Client: My target is a bacterial UspA domain, from the universal stress protein family. Its sequence is: MRQAMFKKILYPTDFSAHSKQCIDYILRMQNCGVEEVVLLHVMDKRVVVYGSIMSDSALDEEMLIKECTETAEKKLNEMARIFQQAGIRTKTIARLGEPFAEILTVADEVDASLIVIGHRGHSTAEKLLLGSTAEKVVRKCKRPILLVR

My starting design is a 65-residue minibinder: DDDDDDDDYVDLQFFLRRKGGPLVALHIRVKKSSSSSSASRAAQIKAAMRFLLAAMQLAKLFSSQ

This is the structural model for those sequences.
Amino acid sequence: MRQAMFKKILYPTDFSAHSKQCIDYILRMQNCGVEEVVLLHVMDKRVVVYGSIMSDSALDEEMLIKECTETAEKKLNEMARIFQQAGIRTKTIARLGEPFAEILTVADEVDASLIVIGHRGHSTAEKLLLGSTAEKVVRKCKRPILLVR
Amino acid sequence: DDDDDDDDYVDLQFFLRRKGGPLVALHIRVKKSSSSSSASRAAQIKAAMRFLLAAMQLAKLFSSQ
């Protein structure tokens, strides 16, 4: 049965192994009405600031942003091929900012019907803990969320 | 800290786990009826029904092989 809730999925990823677990769940939903997957990566501006400090030059911030953007776009395109090979229409978006805030903003921009978020800790006990980004999205988003812990 | 009106919403959650897999949750927020109007209550019921149907379908999809 096709579900309107599954039509346009926003899939934020930090490229971690457990974030990539979402891919299998989205692929399993394909026959239930998934029409498009929007892959989103948010480059955390705090990480960019630390990188420019480590380079000992504030002027290198623009170069670091460009390199991070190009790397993110490459990784997003590699992941998008997985969905494209399954026959699912895809879009990729890379943003700079606060992860949870950009996720909410992009969800509104693309009119996402579902947000699929994966996040868990590195230990068995941490499988029950939400990361700060996922927790904030769950608390503040008015759209349906599929949380893969 | 943002002014959050979470008290205006009811959270609906459905939990499931594939054998050997992570805990998965479908979560929606449904706005509470702020009036006794039949249109507002009907919209709330419709949202809950859509959630239940989606949750049941995910349970079927994610059941063990």
């Amino acid at each position: 049965m096709r579900q309107a809730m599954f039509k346009k999925i926003l899939y934020p990823t930090d490229f971690s192994a457990h974030s990539k677990q979402c891919i299998d769940y989205i692929l399993r939903m394909q026959n239930c009405g998934v029409e498009e997957v929007v892959l989103l990566h948010v480059m955390d501006k705090r990480v960019v600031v630390y990188g420019s400090i480590m380079s000992d030059s504030a002027l290198d911030e623009e170069m670091l942003i460009k390199e991070c953007t190009e790397t993110a776009e490459k990784k997003l395109n590699e992941m998008a091929r997985i969905f494209q090979q399954a026959g699912i229409r895809t879009k990729t978006i890379a943003r700079l900012g606060e992860p949870f805030a950009e996720i909410l903003t992009v969800a509104d921009e693309v009119d996402a019907s579902l947000i699929v978020i994966g996040h868990r800790g590195h230990s068995t006990a941490e499988k029950l803990l939400l990361g700060s980004t996922a927790e904030k999205v769950v608390r503040k988003c008015k759209r349906p969320i599929l949380l893969v812990r | 800290d943002d002014d959050d009106d979470d008290d205006d919403y009811v959270d609906l959650q459905f939990f499931l786990r594939r054998k050997g897999g992570p805990l998965v949750a479908l979560h929606i927020r449904v706005k509470k009826s702020s009036s006794s109007s039949s249109a507002s209550r009907a919209a709330q019921i419709k949202a809950a029904m859509r959630f239940l149907l989606a949750a049941m379908q995910l349970a079927k999809l994610f059941s063990s092989q």

Where does it sit?

Consultant: One binder strand pairs with the target strand running from Ile145 to Arg149, while a binder helix lies across target Met5, Phe6, Met29 and Cys32. All structures and effects here are computed rather than measured. Each variant is compared with the parent sequence, meaning the best design so far.

Client: I begin with binder Leu26 to Phe, His27 to Thr and Ser38 to Pro. Leu26 rests on target Met5 and Leu146, His27 meets target Val138 and Ile145, and Ser38 has no lasting contact. Stronger binder, weaker, or no change?

Consultant: Weaker, by prediction, with no reliable placement on the target. Phenylalanine might crowd the interface or proline disturb the helix, but the causes can't be separated.

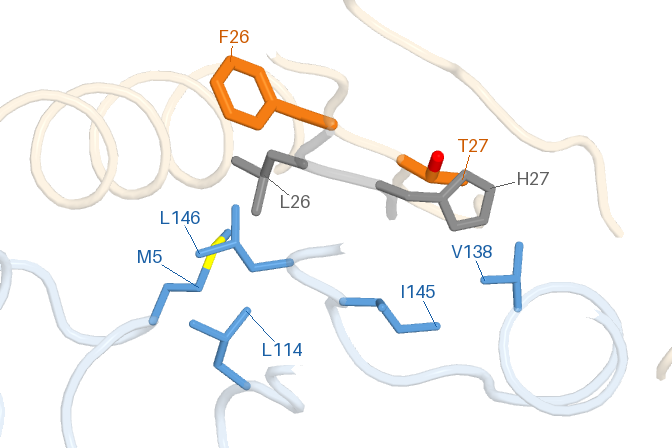
His27 to Thr and Leu26 to Phe overlaid on the parent pose near target Met5, Val138 and Leu146, with old side chains gray, new ones orange and target residues blue. Dashes in these pictures mark polar contacts in a single prediction; the discussion ignores those that don't recur across predictions.

Client: Binder Ala54 sits against target Met5 and Phe6. Is binding lower or higher after Ala54 to Gly?

Consultant: Predicted lower, and the docking becomes uncertain. Glycine removes a methyl group from a hydrophobic contact and probably loosens the helix.

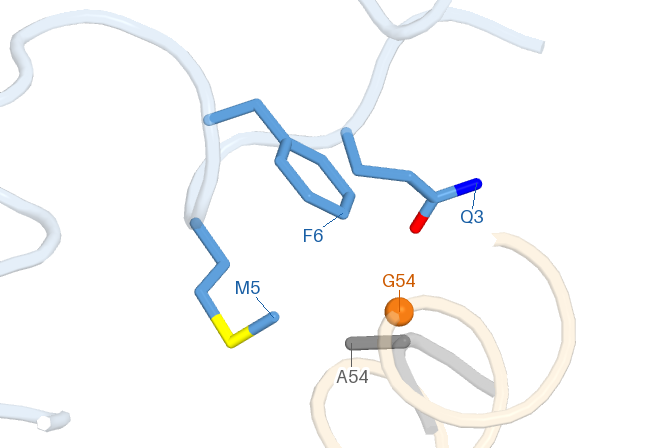
Ala54 to Gly, with target Gln3, Met5 and Phe6.

Client: What is your verdict on Ala54 to Phe, Asp2 to Ala and Arg50 to Tyr? The latter two positions only graze target Lys140 and Met5, respectively.

Consultant: Unfavourable; expected binding falls, again without a trustworthy pose. A ring may not fit where alanine sits, though the other mutations could contribute.

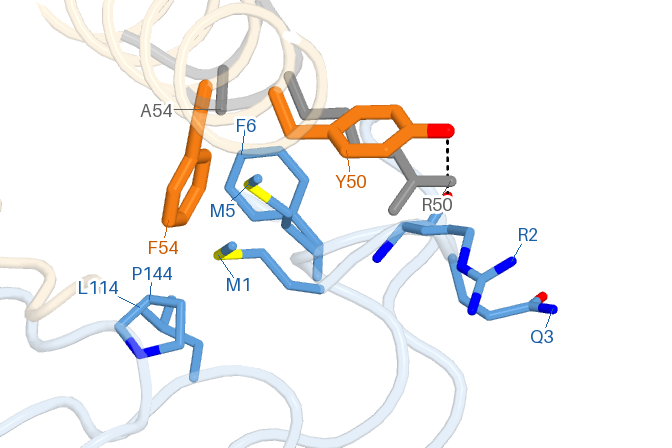
Ala54 to Phe and Arg50 to Tyr, near target Met5, Phe6 and Pro144.

Client: Next are Asp4 to Glu, Arg18 to Met and Arg29 to Lys. Asp4 has no stable partner, Arg18 pairs with target Asp24 beside Tyr25 and Arg28, and Arg29 hydrogen-bonds to target Arg139's backbone. Is complex formation favoured or disfavoured?

Consultant: Neither, in the prediction. Met18 gives up the salt bridge but escapes target Arg28's like charge, and Lys29 bonds to the backbone of target Val138, Arg139 and Cys141. Gains and losses may cancel. The parent sequence stays.

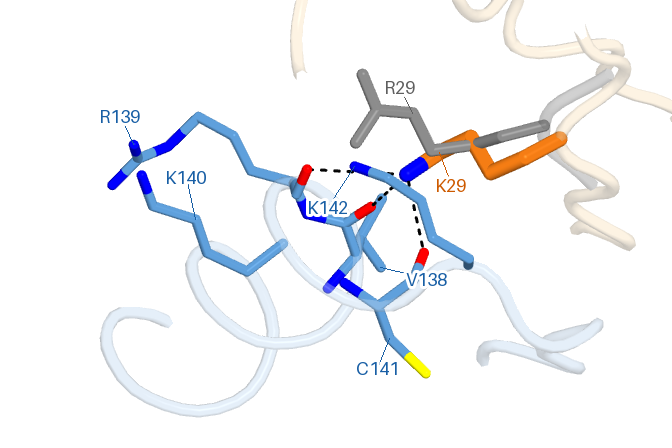
Arg29 to Lys, with target Val138 through Lys142.

Client: How would you class Leu23 to Glu, Val24 to Leu and Ile28 to Gln? Leu23 pairs backbones with target Arg149, Val24 touches target Tyr25, Leu146 and Val148, and Ile28 touches target Pro144.

Consultant: As a much stronger predicted binder, and the new parent sequence. Glu23 keeps the backbone pairing and adds a salt bridge to Arg149, while Leu24 and Gln28 retain their predecessors' partners. Charge pairing and fuller packing by leucine are plausible reasons, though neither is isolated.

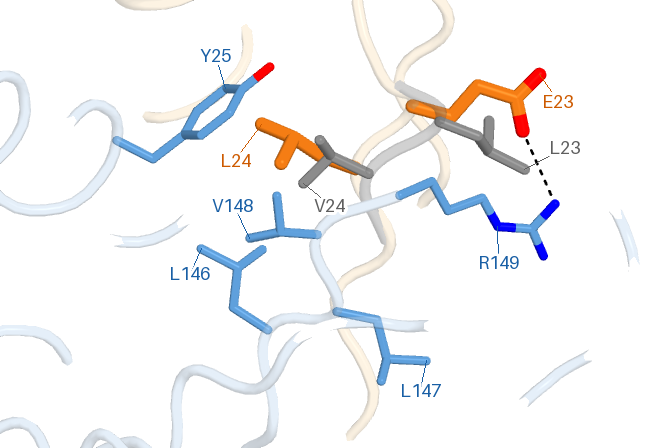
Val24 to Leu and Leu23 to Glu, with target Tyr25, Leu146, Val148 and Arg149.

Client: Does binding rise or fall with Phe51 to Tyr, Ala54 to Trp and Phe62 to Tyr? The first two touch target Met5, Ala54 also touches Phe6, and Phe62 covers target Tyr25, Arg28 and Met29.

Consultant: Predicted binding falls sharply. Tyr51 leaves Met5, Trp54 trades Phe6 for target Pro144, and Tyr62 loses Met29 despite bonding to Tyr25's backbone. The added bulk and polarity probably unseat the helix.

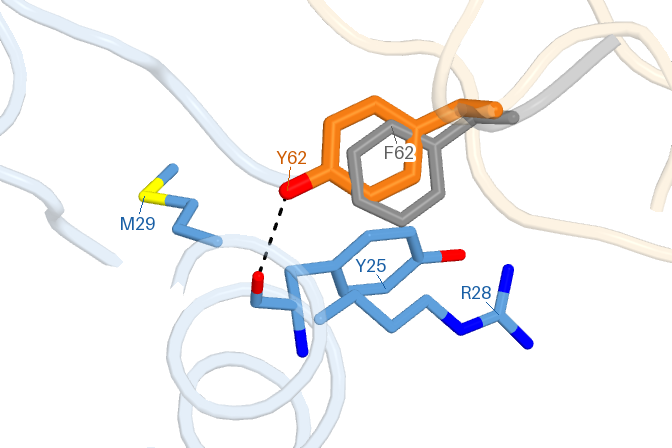
Phe62 to Tyr, with target Tyr25, Arg28 and Met29.

Client: Binder Arg50 now leans on target Met5. How do you judge Arg50 to Asp?

Consultant: Neutral; modelled binding is about flat. Aspartate only brushes Met5, so neither that contact nor the positive charge seems important. We keep arginine.

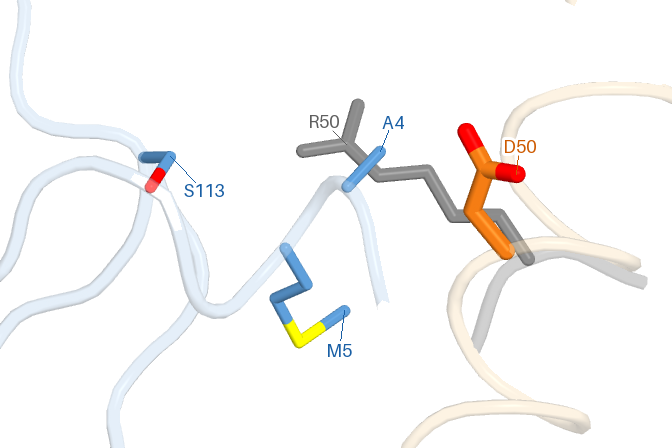
Arg50 to Asp, with target Ala4, Met5 and Ser113.

Client: Do Ala25 to Val, Arg50 to Tyr and Leu58 to Arg favour the complex? Ala25 pairs with target Leu147, Arg50 touches Met5, and Leu58 nestles among target Phe6, Met29 and Leu146.

Consultant: The complex is predicted to be strongly disfavoured, and the binder shifts. Val25 holds Leu147, but Tyr50 loses Met5 and Arg58 leaves its hydrophobic partners for target Asn31. A charge in that greasy patch is the likeliest cause.

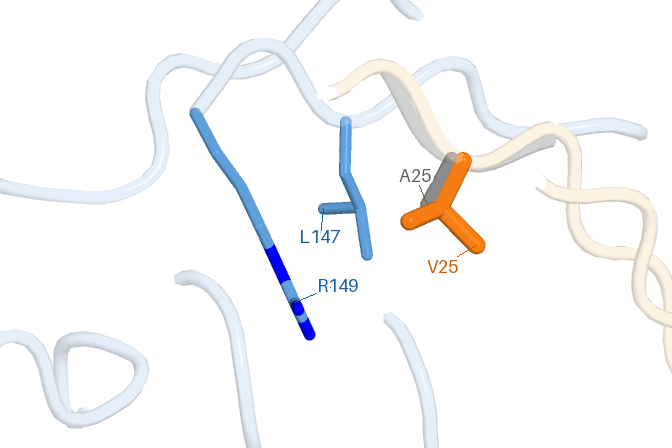
Ala25 to Val, with target Leu147 and Arg149.

Client: Binder Leu61 touches target Met29 and Cys32, with a backbone hydrogen bond to Arg28. Is Leu61 to Ser stronger, weaker or unchanged?

Consultant: A weaker predicted binder. Serine bonds to Arg28's backbone but loses both packing partners, suggesting that this spot needs hydrophobic bulk.

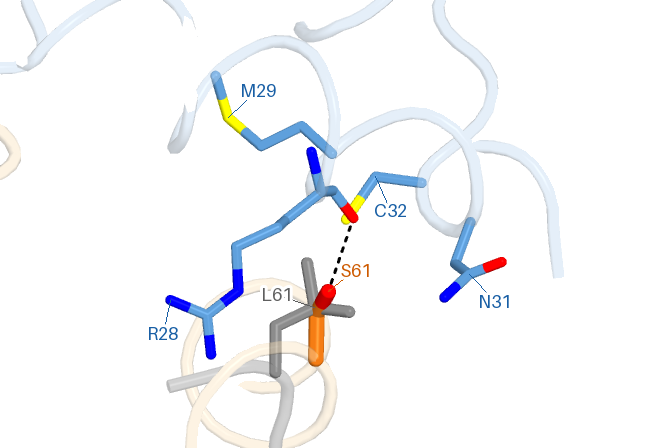
Leu61 to Ser, with target Arg28, Met29 and Cys32.

Client: Is binding lower or higher with Phe14 to Ala, Gly20 to Asp and Ala25 to Leu? Only Ala25 has a steady partner, target Leu147.

Consultant: Lower, as computed. Leu25 keeps that contact and the other two still make none, so the contacts offer little explanation. Losing phenylalanine or the loop glycine might strain the binder's own fold.

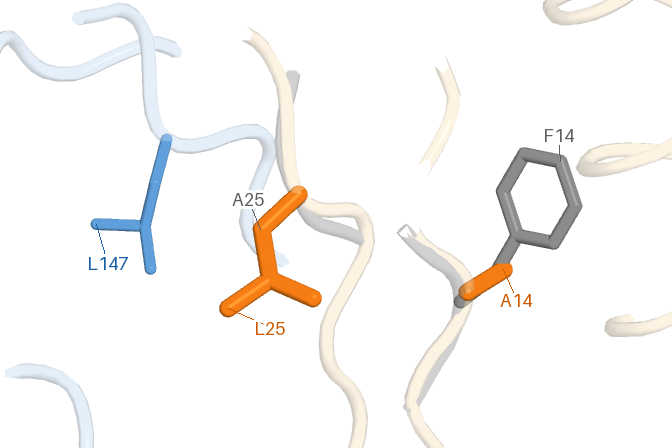
Ala25 to Leu and Phe14 to Ala, with target Leu147.

Client: Your verdict on Arg18 to Tyr, Glu23 to Ile and Leu61 to Phe? Arg18 now hydrogen-bonds to target Tyr25, Glu23 pairs with target Arg149, and Leu61 covers target Met29 and Cys32.

Consultant: Very unfavourable for predicted binding. Tyr18 moves to target Arg28, Ile23 cannot form the salt bridge, and Phe61 exchanges Met29 for target Asn31. Those last two losses may both matter.

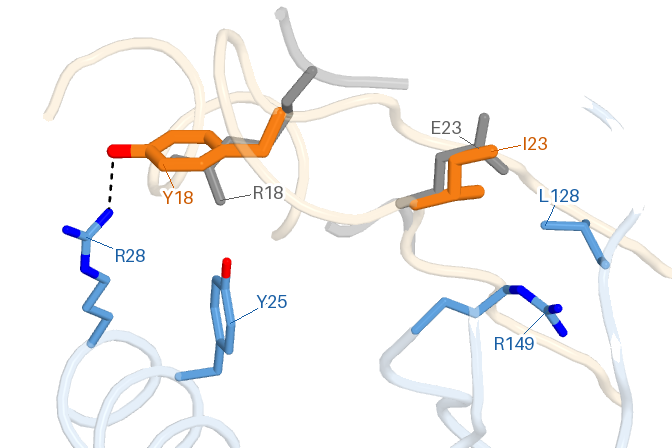
Glu23 to Ile and Arg18 to Tyr, with target Tyr25, Arg28 and Arg149.

Client: Returning to binder Arg50, against target Met5, does Arg50 to Gln help or hinder complex formation?

Consultant: Neither, by prediction, so the parent sequence stands. Glutamine just skims target Ala4 and Met5, which fits a peripheral position tolerant of polar residues.

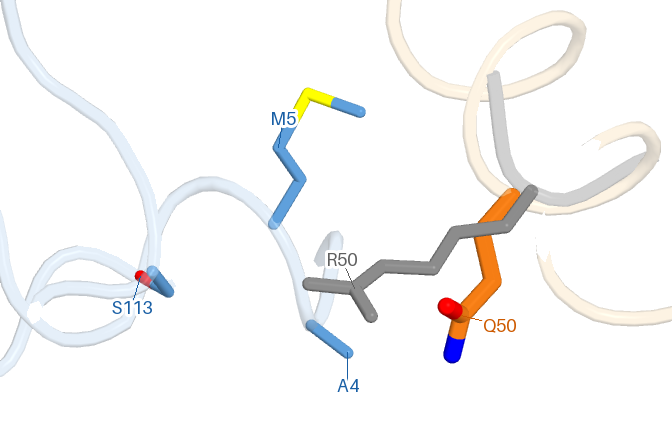
Arg50 to Gln, with target Ala4, Met5 and Ser113.

Client: How would you class Glu23 to Leu, His27 to Val and Arg50 to Phe? Glu23 holds target Arg149, His27 meets target Ile145 and Leu147, and Arg50 touches Met5.

Consultant: As a far weaker predicted binder, with no dependable pose. Leucine cannot make the salt bridge, which is one possible cause among three mutations.

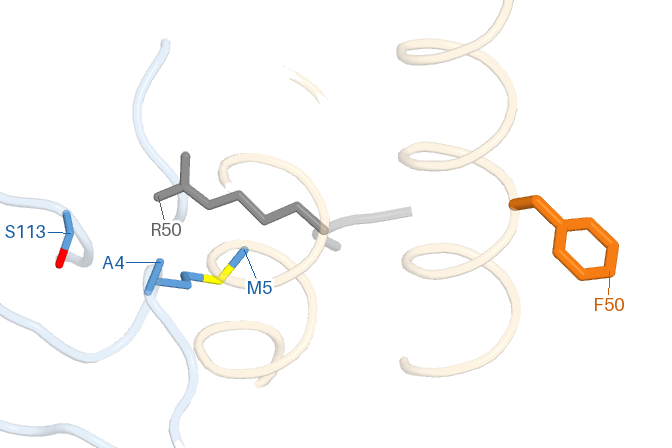
Arg50 to Phe overlaid on the parent pose, with target Ala4, Met5 and Ser113.

Client: Which way does binding go with Arg18 to Asp, Ala25 to Leu and His27 to Thr? Arg18 bonds to target Tyr25 close to Arg28, while Ala25 and His27 pair backbones with target Leu147 and Ile145.

Consultant: Higher, in the prediction, making this the parent sequence. Asp18 turns repulsion from Arg28 into a salt bridge, Leu25 retains Leu147, and Thr27, which suits strands, packs against target Val138 and Ile145. Leu25 and Thr27 each appear in an earlier losing variant, so their value may depend on context.

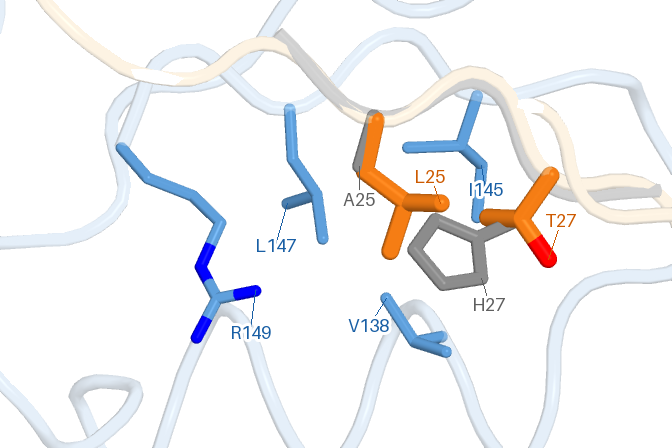
His27 to Thr and Ala25 to Leu, with target Val138, Ile145 and Leu147.

Client: What about Pro22 to Asn, Leu53 to Ala and Ala54 to Gly? Pro22 rests on target Tyr25 and Val148, Leu53 grazes target Gln3, and Ala54 touches Met5 and Phe6.

Consultant: Neutral; expected binding hardly moves, and nothing is carried forward. Asn22 hydrogen-bonds to Tyr25, while Ala53 and Gly54 make only faint contacts. Since Gly54 alone is unfavourable earlier, something here may offset it.

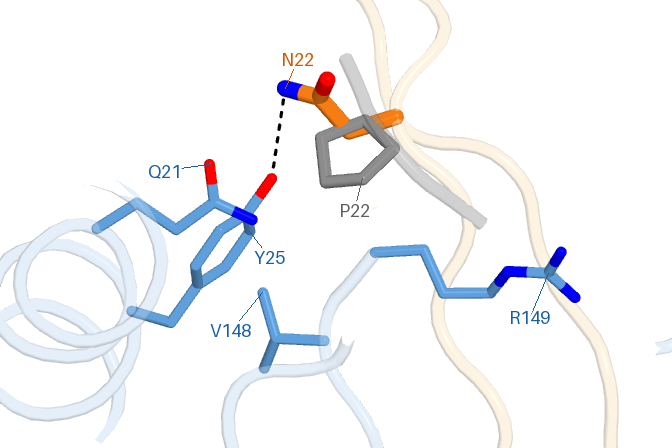
Pro22 to Asn, with target Tyr25, Val148 and Arg149.

Client: Is the complex favoured by Glu23 to Asp, Arg29 to Lys and Leu58 to Val? Their partners are, in order, target Arg149, the Arg139 backbone, and Phe6 with Met29.

Consultant: It is predicted to be disfavoured. Lys29 keeps its backbone bond, but Asp23 loses the salt bridge and Val58 loses Met29. Both shortened side chains probably lack the reach.

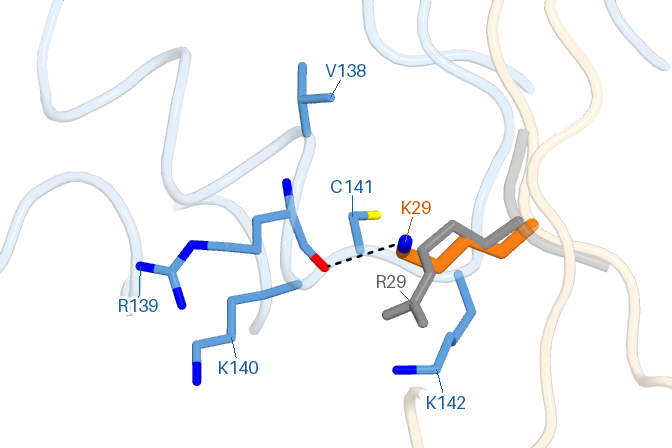
Arg29 to Lys, with target Arg139, Cys141 and Lys142.

Client: Stronger, weaker or unchanged for Phe51 to Leu, Gln57 to Leu and Leu61 to Phe? Phe51 touches target Met5, Gln57 touches target Gln3, Phe6 and Cys32, and Leu61 touches Met29 and Cys32.

Consultant: Weaker, as modelled. Leu51 retains Met5, Leu57 swaps Gln3 for target Met1, and Phe61 again abandons Met29 for Asn31. The ring may fit poorly there, although it is never tested alone.

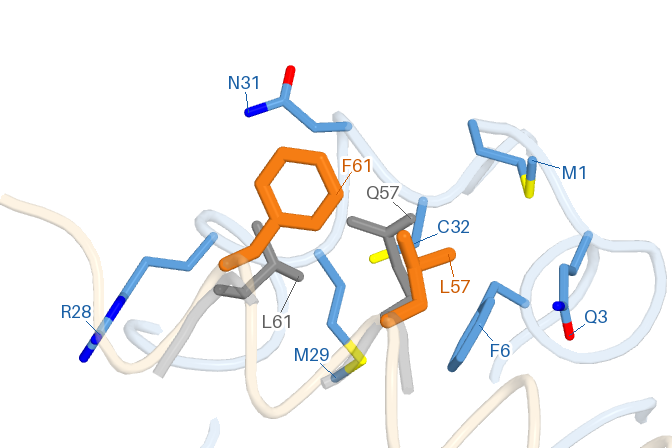
Gln57 to Leu and Leu61 to Phe, with target Phe6, Met29, Asn31 and Cys32.

Client: Binder Pro22 lies against target Tyr25 and Val148. Is binding lower or higher after Pro22 to Asn alone?

Consultant: Predicted higher, and the mutation is kept. Asparagine replaces that packing with a hydrogen bond to Tyr25, which likely explains the gain. Binder Asp18 loses its salt bridge to target Arg28, so that pairing seems dispensable.

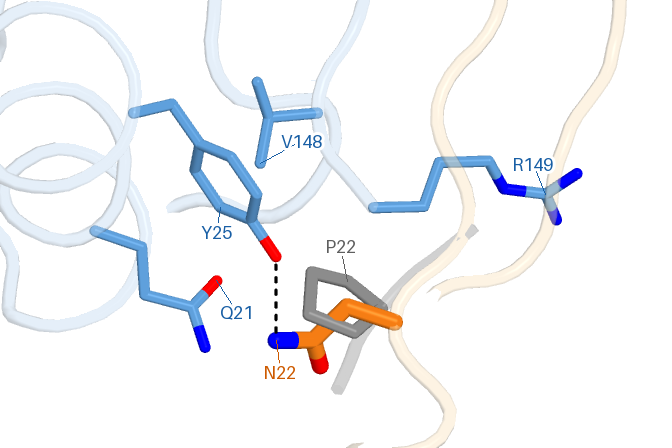
Pro22 to Asn, with target Gln21, Tyr25 and Val148.

Client: Which design is best overall?

Consultant: That last variant, with a confidently modelled interface and far better predicted binding than the start. It carries Asp18, Asn22, Glu23, Leu24, Leu25, Thr27 and Gln28: DDDDDDDDYVDLQFFLRDKGGNELLLTQRVKKSSSSSSASRAAQIKAAMRFLLAAMQLAKLFSSQ

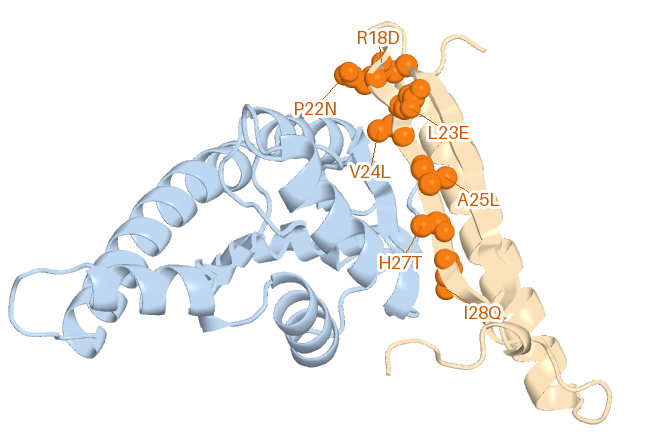
The final complex, with the target pale blue, the binder pale orange and side chains that differ from the start as orange spheres.

Client: So what does this target want from a binder?

Consultant: The predictions favour a strand whose positions 23, 25 and 27 pair backbones with target Arg149, Leu147 and Ile145. Glutamate at binder 23 has the charge and length for Arg149, and leucines at 24 and 26 supply hydrophobic packing. Target Tyr25 accepts hydrogen bonds from binder Asn22 and Asp18, with Asn22 the only gain shown by a single mutation.

On the binder helix, they favour small Ala54 against target Met5 and Phe6, with Leu58, Leu61 and Phe62 gathered around target Met29. Binder position 50 tolerates polar residues of either charge. They argue against serine at 61 and glycine at 54. Less certainly, because these come in combinations, they discourage rings at 54 or 61, a charged or shorter residue at 58, and a hydrophobic or shorter one at 23.